# Shaping an antibody against a Deinococcus excisionase-family protein

Our target is a putative DNA-binding protein of the excisionase family, from Deinococcus. The site we are looking at takes in a helix, the loop that follows it, and the surface alongside.

Here is the target: MTNHMTPLDTKDLTPMTDRTTLVPQVYTPKEAETLLRLSKNTVNALLNSGQLRAVRYGRKWLIPHAAIAEFLQAETQ

And here is our starting antibody Fv: VH: QVQLQQSGTELMRPGASVKISCKAFGYTFDRLAINWMKQRPGQGLDWIGYIIPLLDLATNNRKFKGKATLTVDRSSSTAYMELSSLTSEDSAVYYCARALPGTRYFAYWGQGTLVTVSA VL: DIVLTQSPTYLAVSLGQRATISCRASESVNFYGIELMHWYQQKPGQPPKLLIYRASNLASGIPARFSGSGSRTDFTLTINPVETDDVATYYCQQDFSTPYTFGSGTKLEIK

Here is the predicted structure of the unmutated complex.
């Protein structure tokens, strides 16, 4: 866990009324690499371990926006 | 096939530390988390935490903060849990378990390690 | 933390009849249409054995007389018909959020 993960950050904004930012989006693993600034190998390990929550469709991963937000806010206990 | 083999029964005194092992067979150890559970006699299960070997990344239930430390040795495909400052409350069976890939429900369990703490 | 409340704590059922075990979560465990609730069987001296995953899916090697249902906060494990091999304690478990939690257990006996 690092203190400097870049947030997907709707919380830093003044209150926004744009409803499209509240609609759940689904990401691919490659998009998650970019969003989290993590390697392909690391993202795959997070997906396979269940730490990065996702929906599995066949051999594809679909990663909800909420899973990205949850991961970015995770703290060591 | 997938198998998790745990170390044997530990008879301990209060204030000591104990390290129990969970050796994995039959799958690629690095990318799948090893989870740990505690079960006191006649009671349910408490999730202690998990560790992802490739990342050396552990997360613990807040309830076990300062009590349980999770580590791995990737070269031997073995996960470890160390319990510190033992008290009678730590007397339990401890399980390691692995989920199916991409899930957090546990299909594979070790046989359990009984830890008994007595004066 | 999501608290899982099982009922009943003890259940005695005649051979061949239906057993119904309830698990209620303190918050919804629905994740994008997937119910993140699972069921285990545990016999004395053994680790838990996965029975049902994601509310209603039968785990590999588990007899079809086990089934699961429910959504959001209310879940049910059904054993029909009950056989002698089913004498055990049953636990529900959620993986919706950390800490992952288990129900308090339901002990099934044959009367």
């Amino acid at each position: 866990m690092t203190n400097h993960m870049t947030p997907l950050d709707t919380k830093d904004l003044t209150p926004m009324t744009d409803r499209t930012t509240l609609v759940p989006q689904v990401y691919t693993p490659k998009e998650a690499e970019t969003l989290l600034r993590l390697s392909k190998n690391t993202v795959n390990a997070l997906l396979n371990s269940g730490q990065l929550r996702a929906v599995r469709y066949g051999r594809k991963w679909l990663i909800p926006h909420a899973a990205i937000a949850e991961f970015l806010q995770a703290e060591t206990q | 096939q997938v198998q998790l083999q745990q170390s044997g029964t530990e008879l301990m005194r209060p204030g000591a530390s104990v390290k129990i092992s969970c050796k994995a067979f039959g799958y690629t150890f690095d990318r799948l988390a090893i989870n740990w559970m505690k079960q006191r006699p006649g009671q349910g299960l408490d999730w202690i935490g998990y560790i992802i070997p490739l990342l050396d990344l552990a997360t613990n239930n807040r309830k076990f903060k300062g009590k349980a430390t999770l580590t791995v040795d990737r070269s031997s495909s073995t996960a470890y849990m160390e319990l510190s400052s033992l008290t009678s409350e730590d007397s339990a069976v401890y399980y390691c378990a692995r989920a199916l890939p991409g899930t957090r429900y546990f299909a594979y369990w070790g046989q359990g390690t009984l830890v008994t703490v007595s004066a | 933390d999501i608290v899982l409340t099982q009922s009943p704590t003890y259940l005695a059922v005649s051979l061949g009849q239906r057993a119904t075990i309830s698990c209620r979560a303190s918050e919804s465990v629905n994740f994008y249409g997937i119910e993140l609730m699972h069921w285990y069987q545990q016999k004395p001296g053994q680790p838990p054995k996965l029975l049902i995953y994601r509310a209603s899916n039968l785990a590999s090697g588990i007899p079809a007389r086990f089934s699961g249902s429910g959504s959001r906060t209310d879940f049910t494990l059904t054993i029909n018909p009950v056989e002698t091999d089913d004498v055990a304690t049953y636990y529900c478990q959620q993986d919706f959020s950390t800490p992952y939690t288990f129900g308090s257990g339901t002990k099934l006996e044959i009367k």

Numbering is sequential along each chain. I call antibody residues heavy or light; the rest are the target's. At the outset, the heavy chain covers the helix around A45 and the loop through Q51, while the light chain lies over R53 and P64.

All structures and effects here are computed, and none has been checked by experiment. Each step starts from the baseline, the best design so far, and is compared with it.

## Heavy L54I + heavy G102I

We begin with heavy L54I + heavy G102I, which ranks worse. Heavy L54, in CDR-H2, only grazes N41 and A45, while heavy G102, in CDR-H3, hydrogen-bonds to N48, backbone to backbone. Isoleucine might crowd that close approach, but the variant cannot be placed reliably, and either substitution could be responsible.

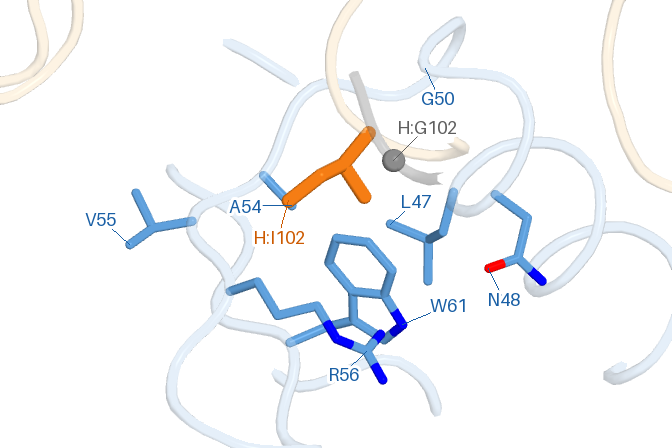
Heavy G102I is overlaid on the earlier pose near N48, R56 and W61, with the old residue gray, the new orange and the target blue. The close-ups each come from a single predicted structure, whose polar contacts are dashed; the text counts only contacts that most of the models share.

## Light F31W

Light F31W ranks about the same, so the baseline stays. Both rings at this CDR-L1 position rest on R53 and P64, and tryptophan adds a hydrogen bond to E70. Elsewhere, heavy L54 settles against N41 and light I34 loses its packing with V55, so gains and losses may cancel.

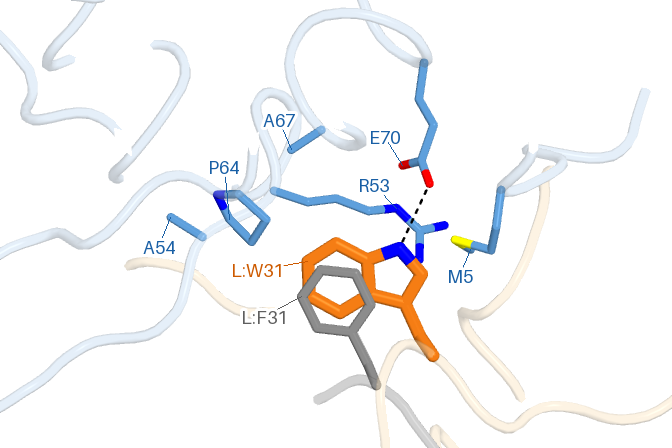
Light F31W is shown with R53, P64 and E70.

## Heavy A33H

The predicted effect of heavy A33H is negative. This CDR-H1 alanine just brushes S49. Perhaps a histidine ring has too little room there, though without a trustworthy pose we cannot tell.

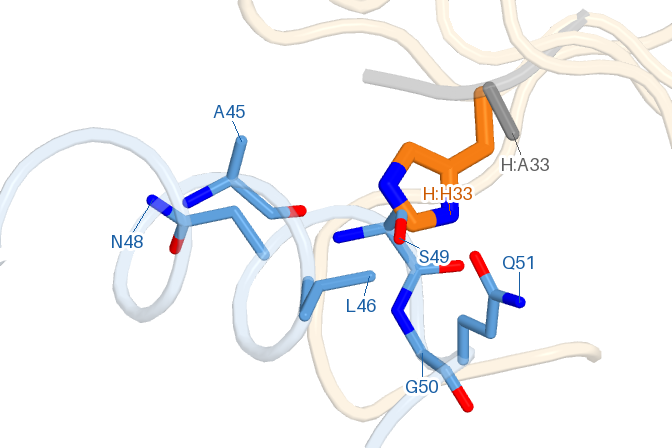
Heavy A33H is superimposed on the earlier pose beside N48, S49 and Q51.

## Heavy L32R + heavy L57Y + light Y32Q

Next, heavy L32R + heavy L57Y + light Y32Q underperforms in silico. In the baseline, heavy L32 leans on N48, heavy L57 skims L46, and light Y32 covers P24, P64 and A66. Flexible polar side chains may serve the two packing positions poorly, but the new arrangement is uncertain and we cannot divide the blame.

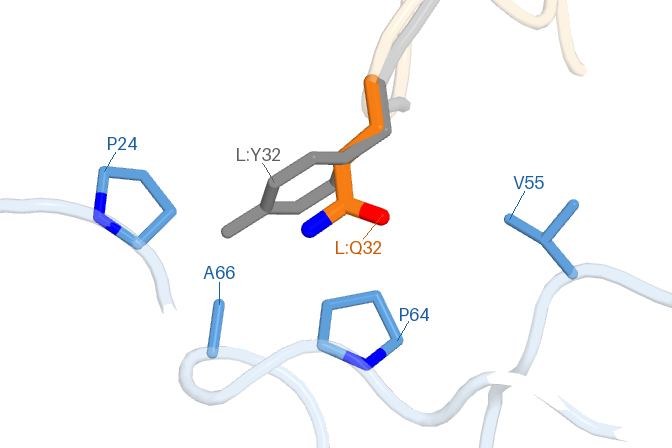
Light Y32Q is laid onto the earlier pose near P24, P64 and A66.

## Heavy I52E

Heavy I52E is predicted to be damaging. The CDR-H2 isoleucine sits against S49 and Q51, and the glutamate variant finds no convincing placement. Those neighbors are polar but uncharged, so a partly buried carboxylate would plausibly shed water with no opposite charge to compensate.

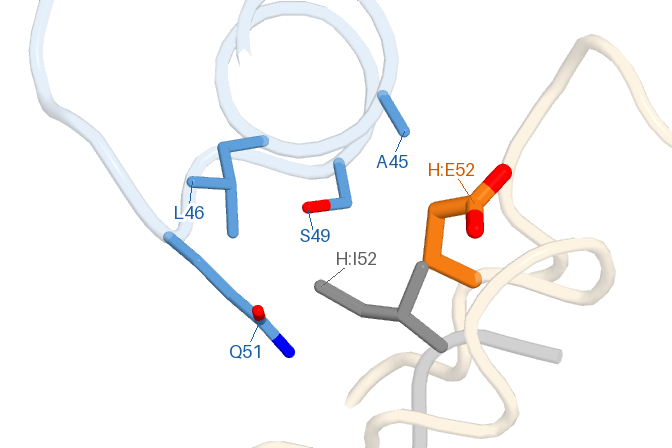
Heavy I52E appears beside S49 and Q51.

## Heavy R31N + light F31W

Heavy R31N + light F31W ranks better and becomes the baseline. The tryptophan again covers R53 and P64 and bonds to E70, now also meeting A54, while light I34 again loses V55. In CDR-H1, heavy R31 loosely skirts the helix from N41 to S49; asparagine skirts a shorter stretch.

Since tryptophan alone is neutral, heavy R31N appears to matter, at least in its company. The asparagine's faint contacts do not explain why.

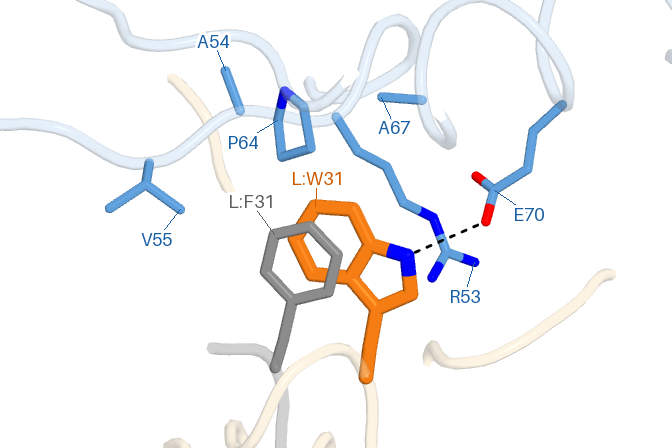
Light F31W is drawn among R53, A54, P64 and E70.

## Heavy A99G

Heavy A99G is predicted to be tolerated, with no real change, and is not carried forward. Neither residue at this CDR-H3 position keeps contact with the target, so the methyl group seems dispensable.

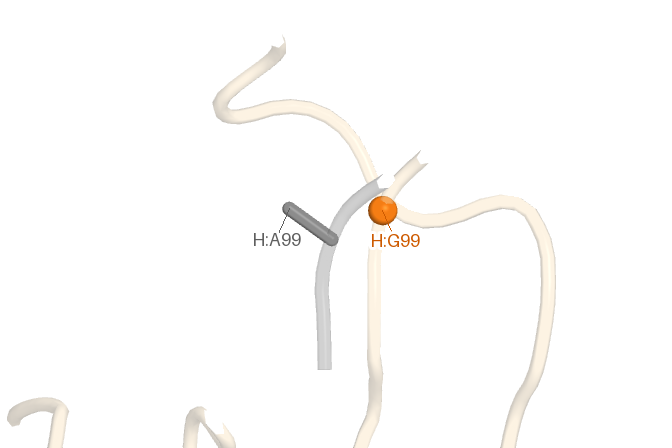
Heavy A99G is shown with no target residue near enough to draw.

## Light Y32V

Light Y32V outperforms the baseline in silico and is kept. By now the tyrosine's packing is confined to A66. Valine rests on P64 instead, and neighboring light W31 gains A67. A compact hydrophobic group suits a proline ring, and it may let CDR-L1 settle more closely.

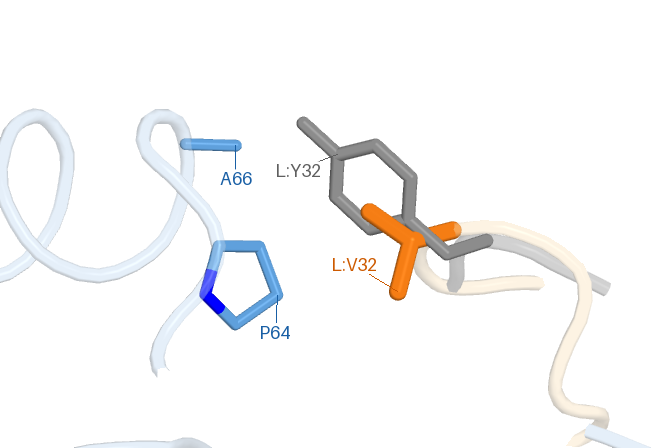
Light Y32V sits beside P64 and A66.

## Heavy R104Y + light F96S

For heavy R104Y + light F96S, the predicted effect is strongly negative. Heavy R104, in CDR-H3, lies along G50 and R53 and hydrogen-bonds to the G50 backbone. Light F96, in CDR-L3, bonds to R53 through its own backbone. Losing the arginine's reach is a plausible cause, but both change together and no dependable pose emerges.

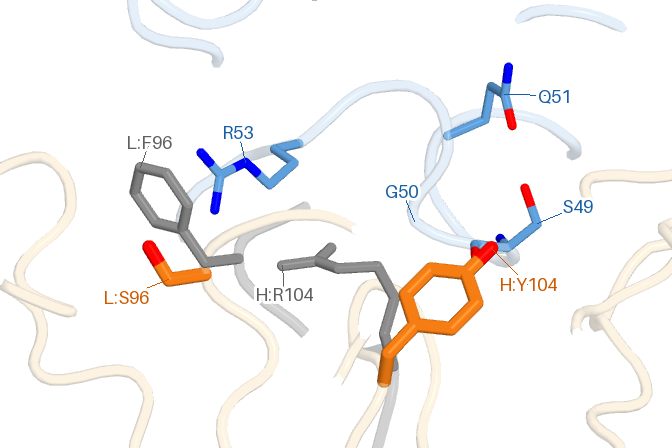
Heavy R104Y + light F96S is shown around G50, Q51 and R53.

## Light F96I

Light F96I leaves the ranking essentially unchanged, and the baseline stands. The backbone hydrogen bond to R53 survives, while light W31 trades packing with A54 for packing with E70. Apparently this position does not need an aromatic ring.

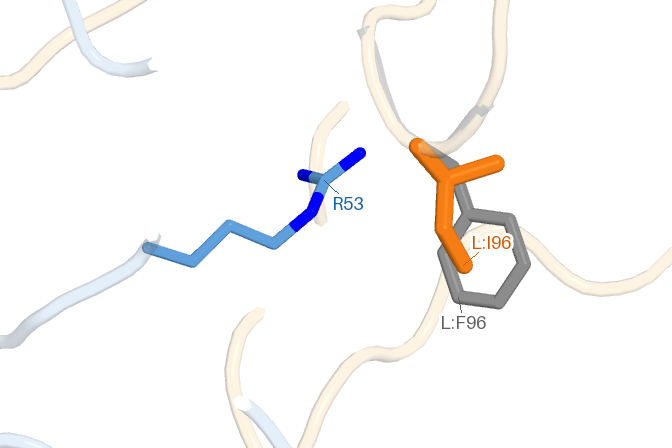
Light F96I appears next to R53.

## Light F96R

At the same position, light F96R is predicted to be advantageous, and we carry it forward. Arginine keeps the backbone bond to R53 and adds a salt bridge with E70. It also brings positive charge near R53, but light D95 now forms a salt bridge with that residue. The new pairings probably outweigh the repulsion.

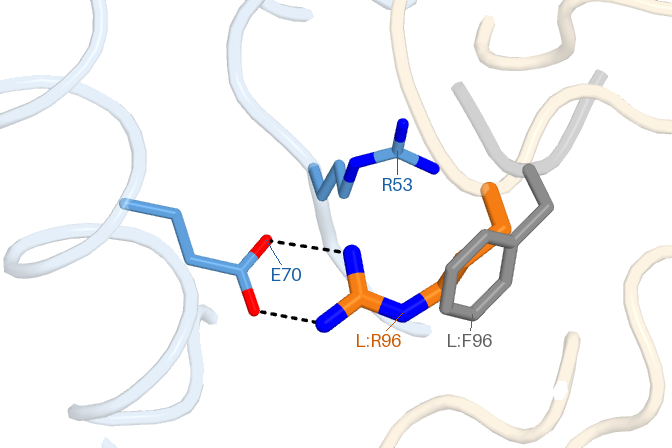
Light F96R is drawn with R53 and E70.

## Heavy R104Q + light V32Y

Heavy R104Q + light V32Y ranks far worse. Glutamine bonds to the S49 backbone, giving up the arginine's hold on G50 and R53. Tyrosine presses on P64 and A66, which valine only grazes in this baseline. Light W31 exchanges A67 for V55, and light L36 meets R53, but the bridge from light D95 to R53 disappears.

Notice that both variants lacking heavy R104 fall sharply. This one also reverses a favorable substitution, however, so the arginine's importance remains an inference.

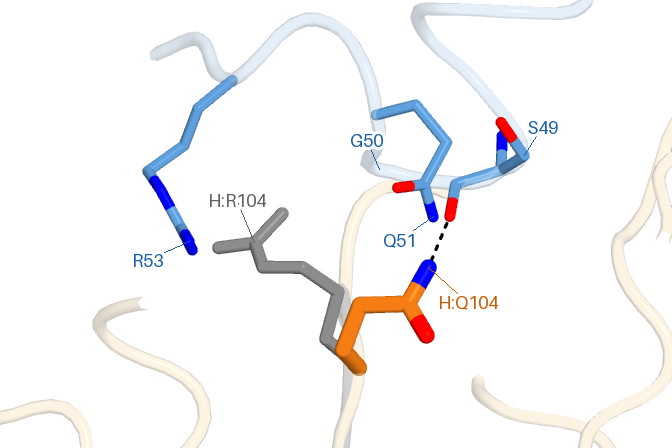
Heavy R104Q is shown by S49, G50 and R53.

## Heavy L57F + heavy L100A + light L36F

Heavy L57F + heavy L100A + light L36F underperforms badly in silico. Before and after, heavy position 57 has no lasting target contact, heavy 100 brushes N48, and light 36 brushes R53. The losses come elsewhere: light W31 gives up A54 and its bond to E70, and light D95 loses its bridge to R53. One or more of these leucines may support the loops that do the binding.

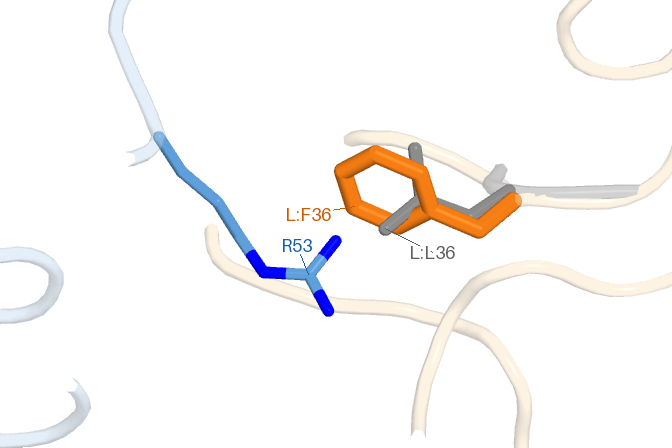
Light L36F is pictured near R53.

## Heavy L54R + heavy T103K

With heavy L54R + heavy T103K, the design ranks worse. Old and new residues alike make only glancing contact, heavy 54 with N41 and A45, and heavy 103 with S49 and G50. The contacts offer no clear explanation, although neither added charge finds an acidic partner there.

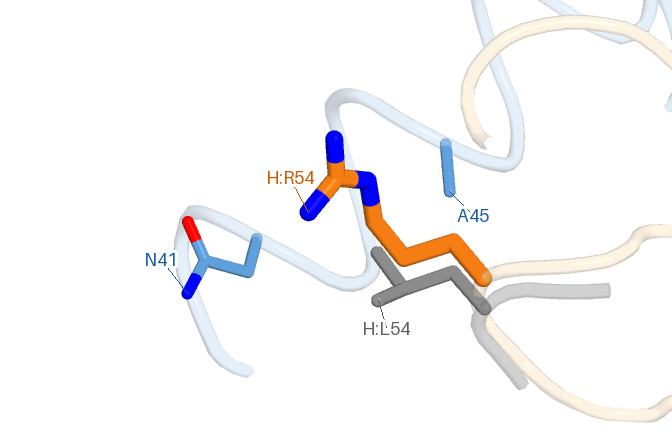
Heavy L54R appears alongside N41 and A45.

## Heavy Y50N + heavy P101S + light S97R

The predicted effect of heavy Y50N + heavy P101S + light S97R is positive, and all three join the baseline. In CDR-H3, heavy P101 merely skims N48 and W61, whereas serine hydrogen-bonds to N48. Heavy N31 also gains a backbone-to-backbone bond with S49.

There are costs. Heavy Y50 lies against Q51 and bonds to it, while asparagine hardly reaches it. Hydrogen bonds from light Y100 to Q51 and from light W31 to E70 also go. Light position 97 only grazes R53 either way. A better fit at the helix end could explain the gain, but no substitution is tested alone.

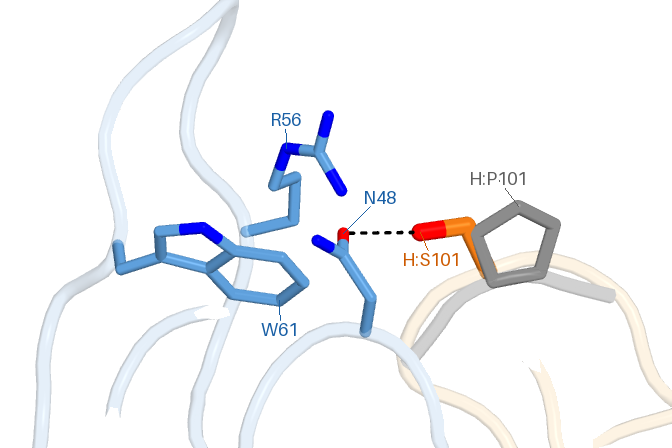
Heavy P101S is shown with N48, R56 and W61.

## Heavy G102Y

Heavy G102Y is predicted to be severely damaging. Tyrosine lies against N48, R56 and W61, but glycine's backbone bond to N48 is gone. Together with the earlier isoleucine variant, this suggests that bulk here obstructs a close backbone approach, and that extra packing does not repay the loss.

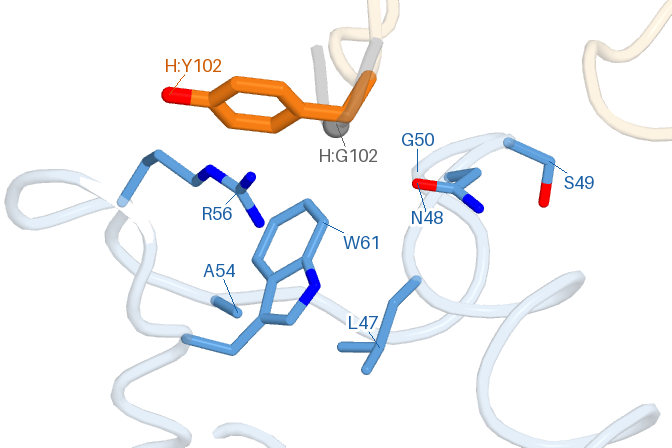
Heavy G102Y is drawn among N48, R56 and W61.

## Heavy R31N + Y50N + P101S with light F31W + Y32V + F96R + S97R

These substitutions give our best design. It ranks far better than the start, and its predicted interface carries moderate confidence.

Here is its sequence: VH: QVQLQQSGTELMRPGASVKISCKAFGYTFDNLAINWMKQRPGQGLDWIGNIIPLLDLATNNRKFKGKATLTVDRSSSTAYMELSSLTSEDSAVYYCARALSGTRYFAYWGQGTLVTVSA VL: DIVLTQSPTYLAVSLGQRATISCRASESVNWVGIELMHWYQQKPGQPPKLLIYRASNLASGIPARFSGSGSRTDFTLTINPVETDDVATYYCQQDRRTPYTFGSGTKLEIK

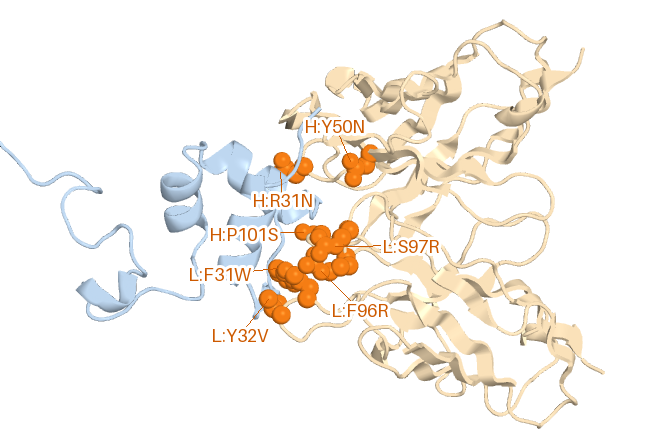
The whole complex shows the target in pale blue and the antibody in pale orange, with substituted side chains as orange spheres.

So what does this target want? Around N48, S49 and G50, the predictions favor close hydrogen bonding: glycine at heavy 102, a small polar residue at heavy 101, the backbone of heavy N31, and probably arginine at heavy 104. Aliphatic side chains frame those bonds, with heavy L32 on N48, heavy I52 on S49 and Q51, and heavy L55 on T42, A45 and L46. Heavy T59 adds a hydrogen bond to Q51.

On the light chain, they favor a broad aromatic at 31 over R53 and P64, beside a compact hydrophobic residue at 32. Light D95 and light R96 hold R53 through their backbones, and the arginine pairs with E70.

They argue against bulk at heavy 102, histidine at heavy 33 and glutamate at heavy 52. More tentatively, they discourage replacing heavy R104, adding positive charge at heavy 54 and 103 together, or jointly changing the leucines at heavy 57, heavy 100 and light 36, however little those seem to touch the target.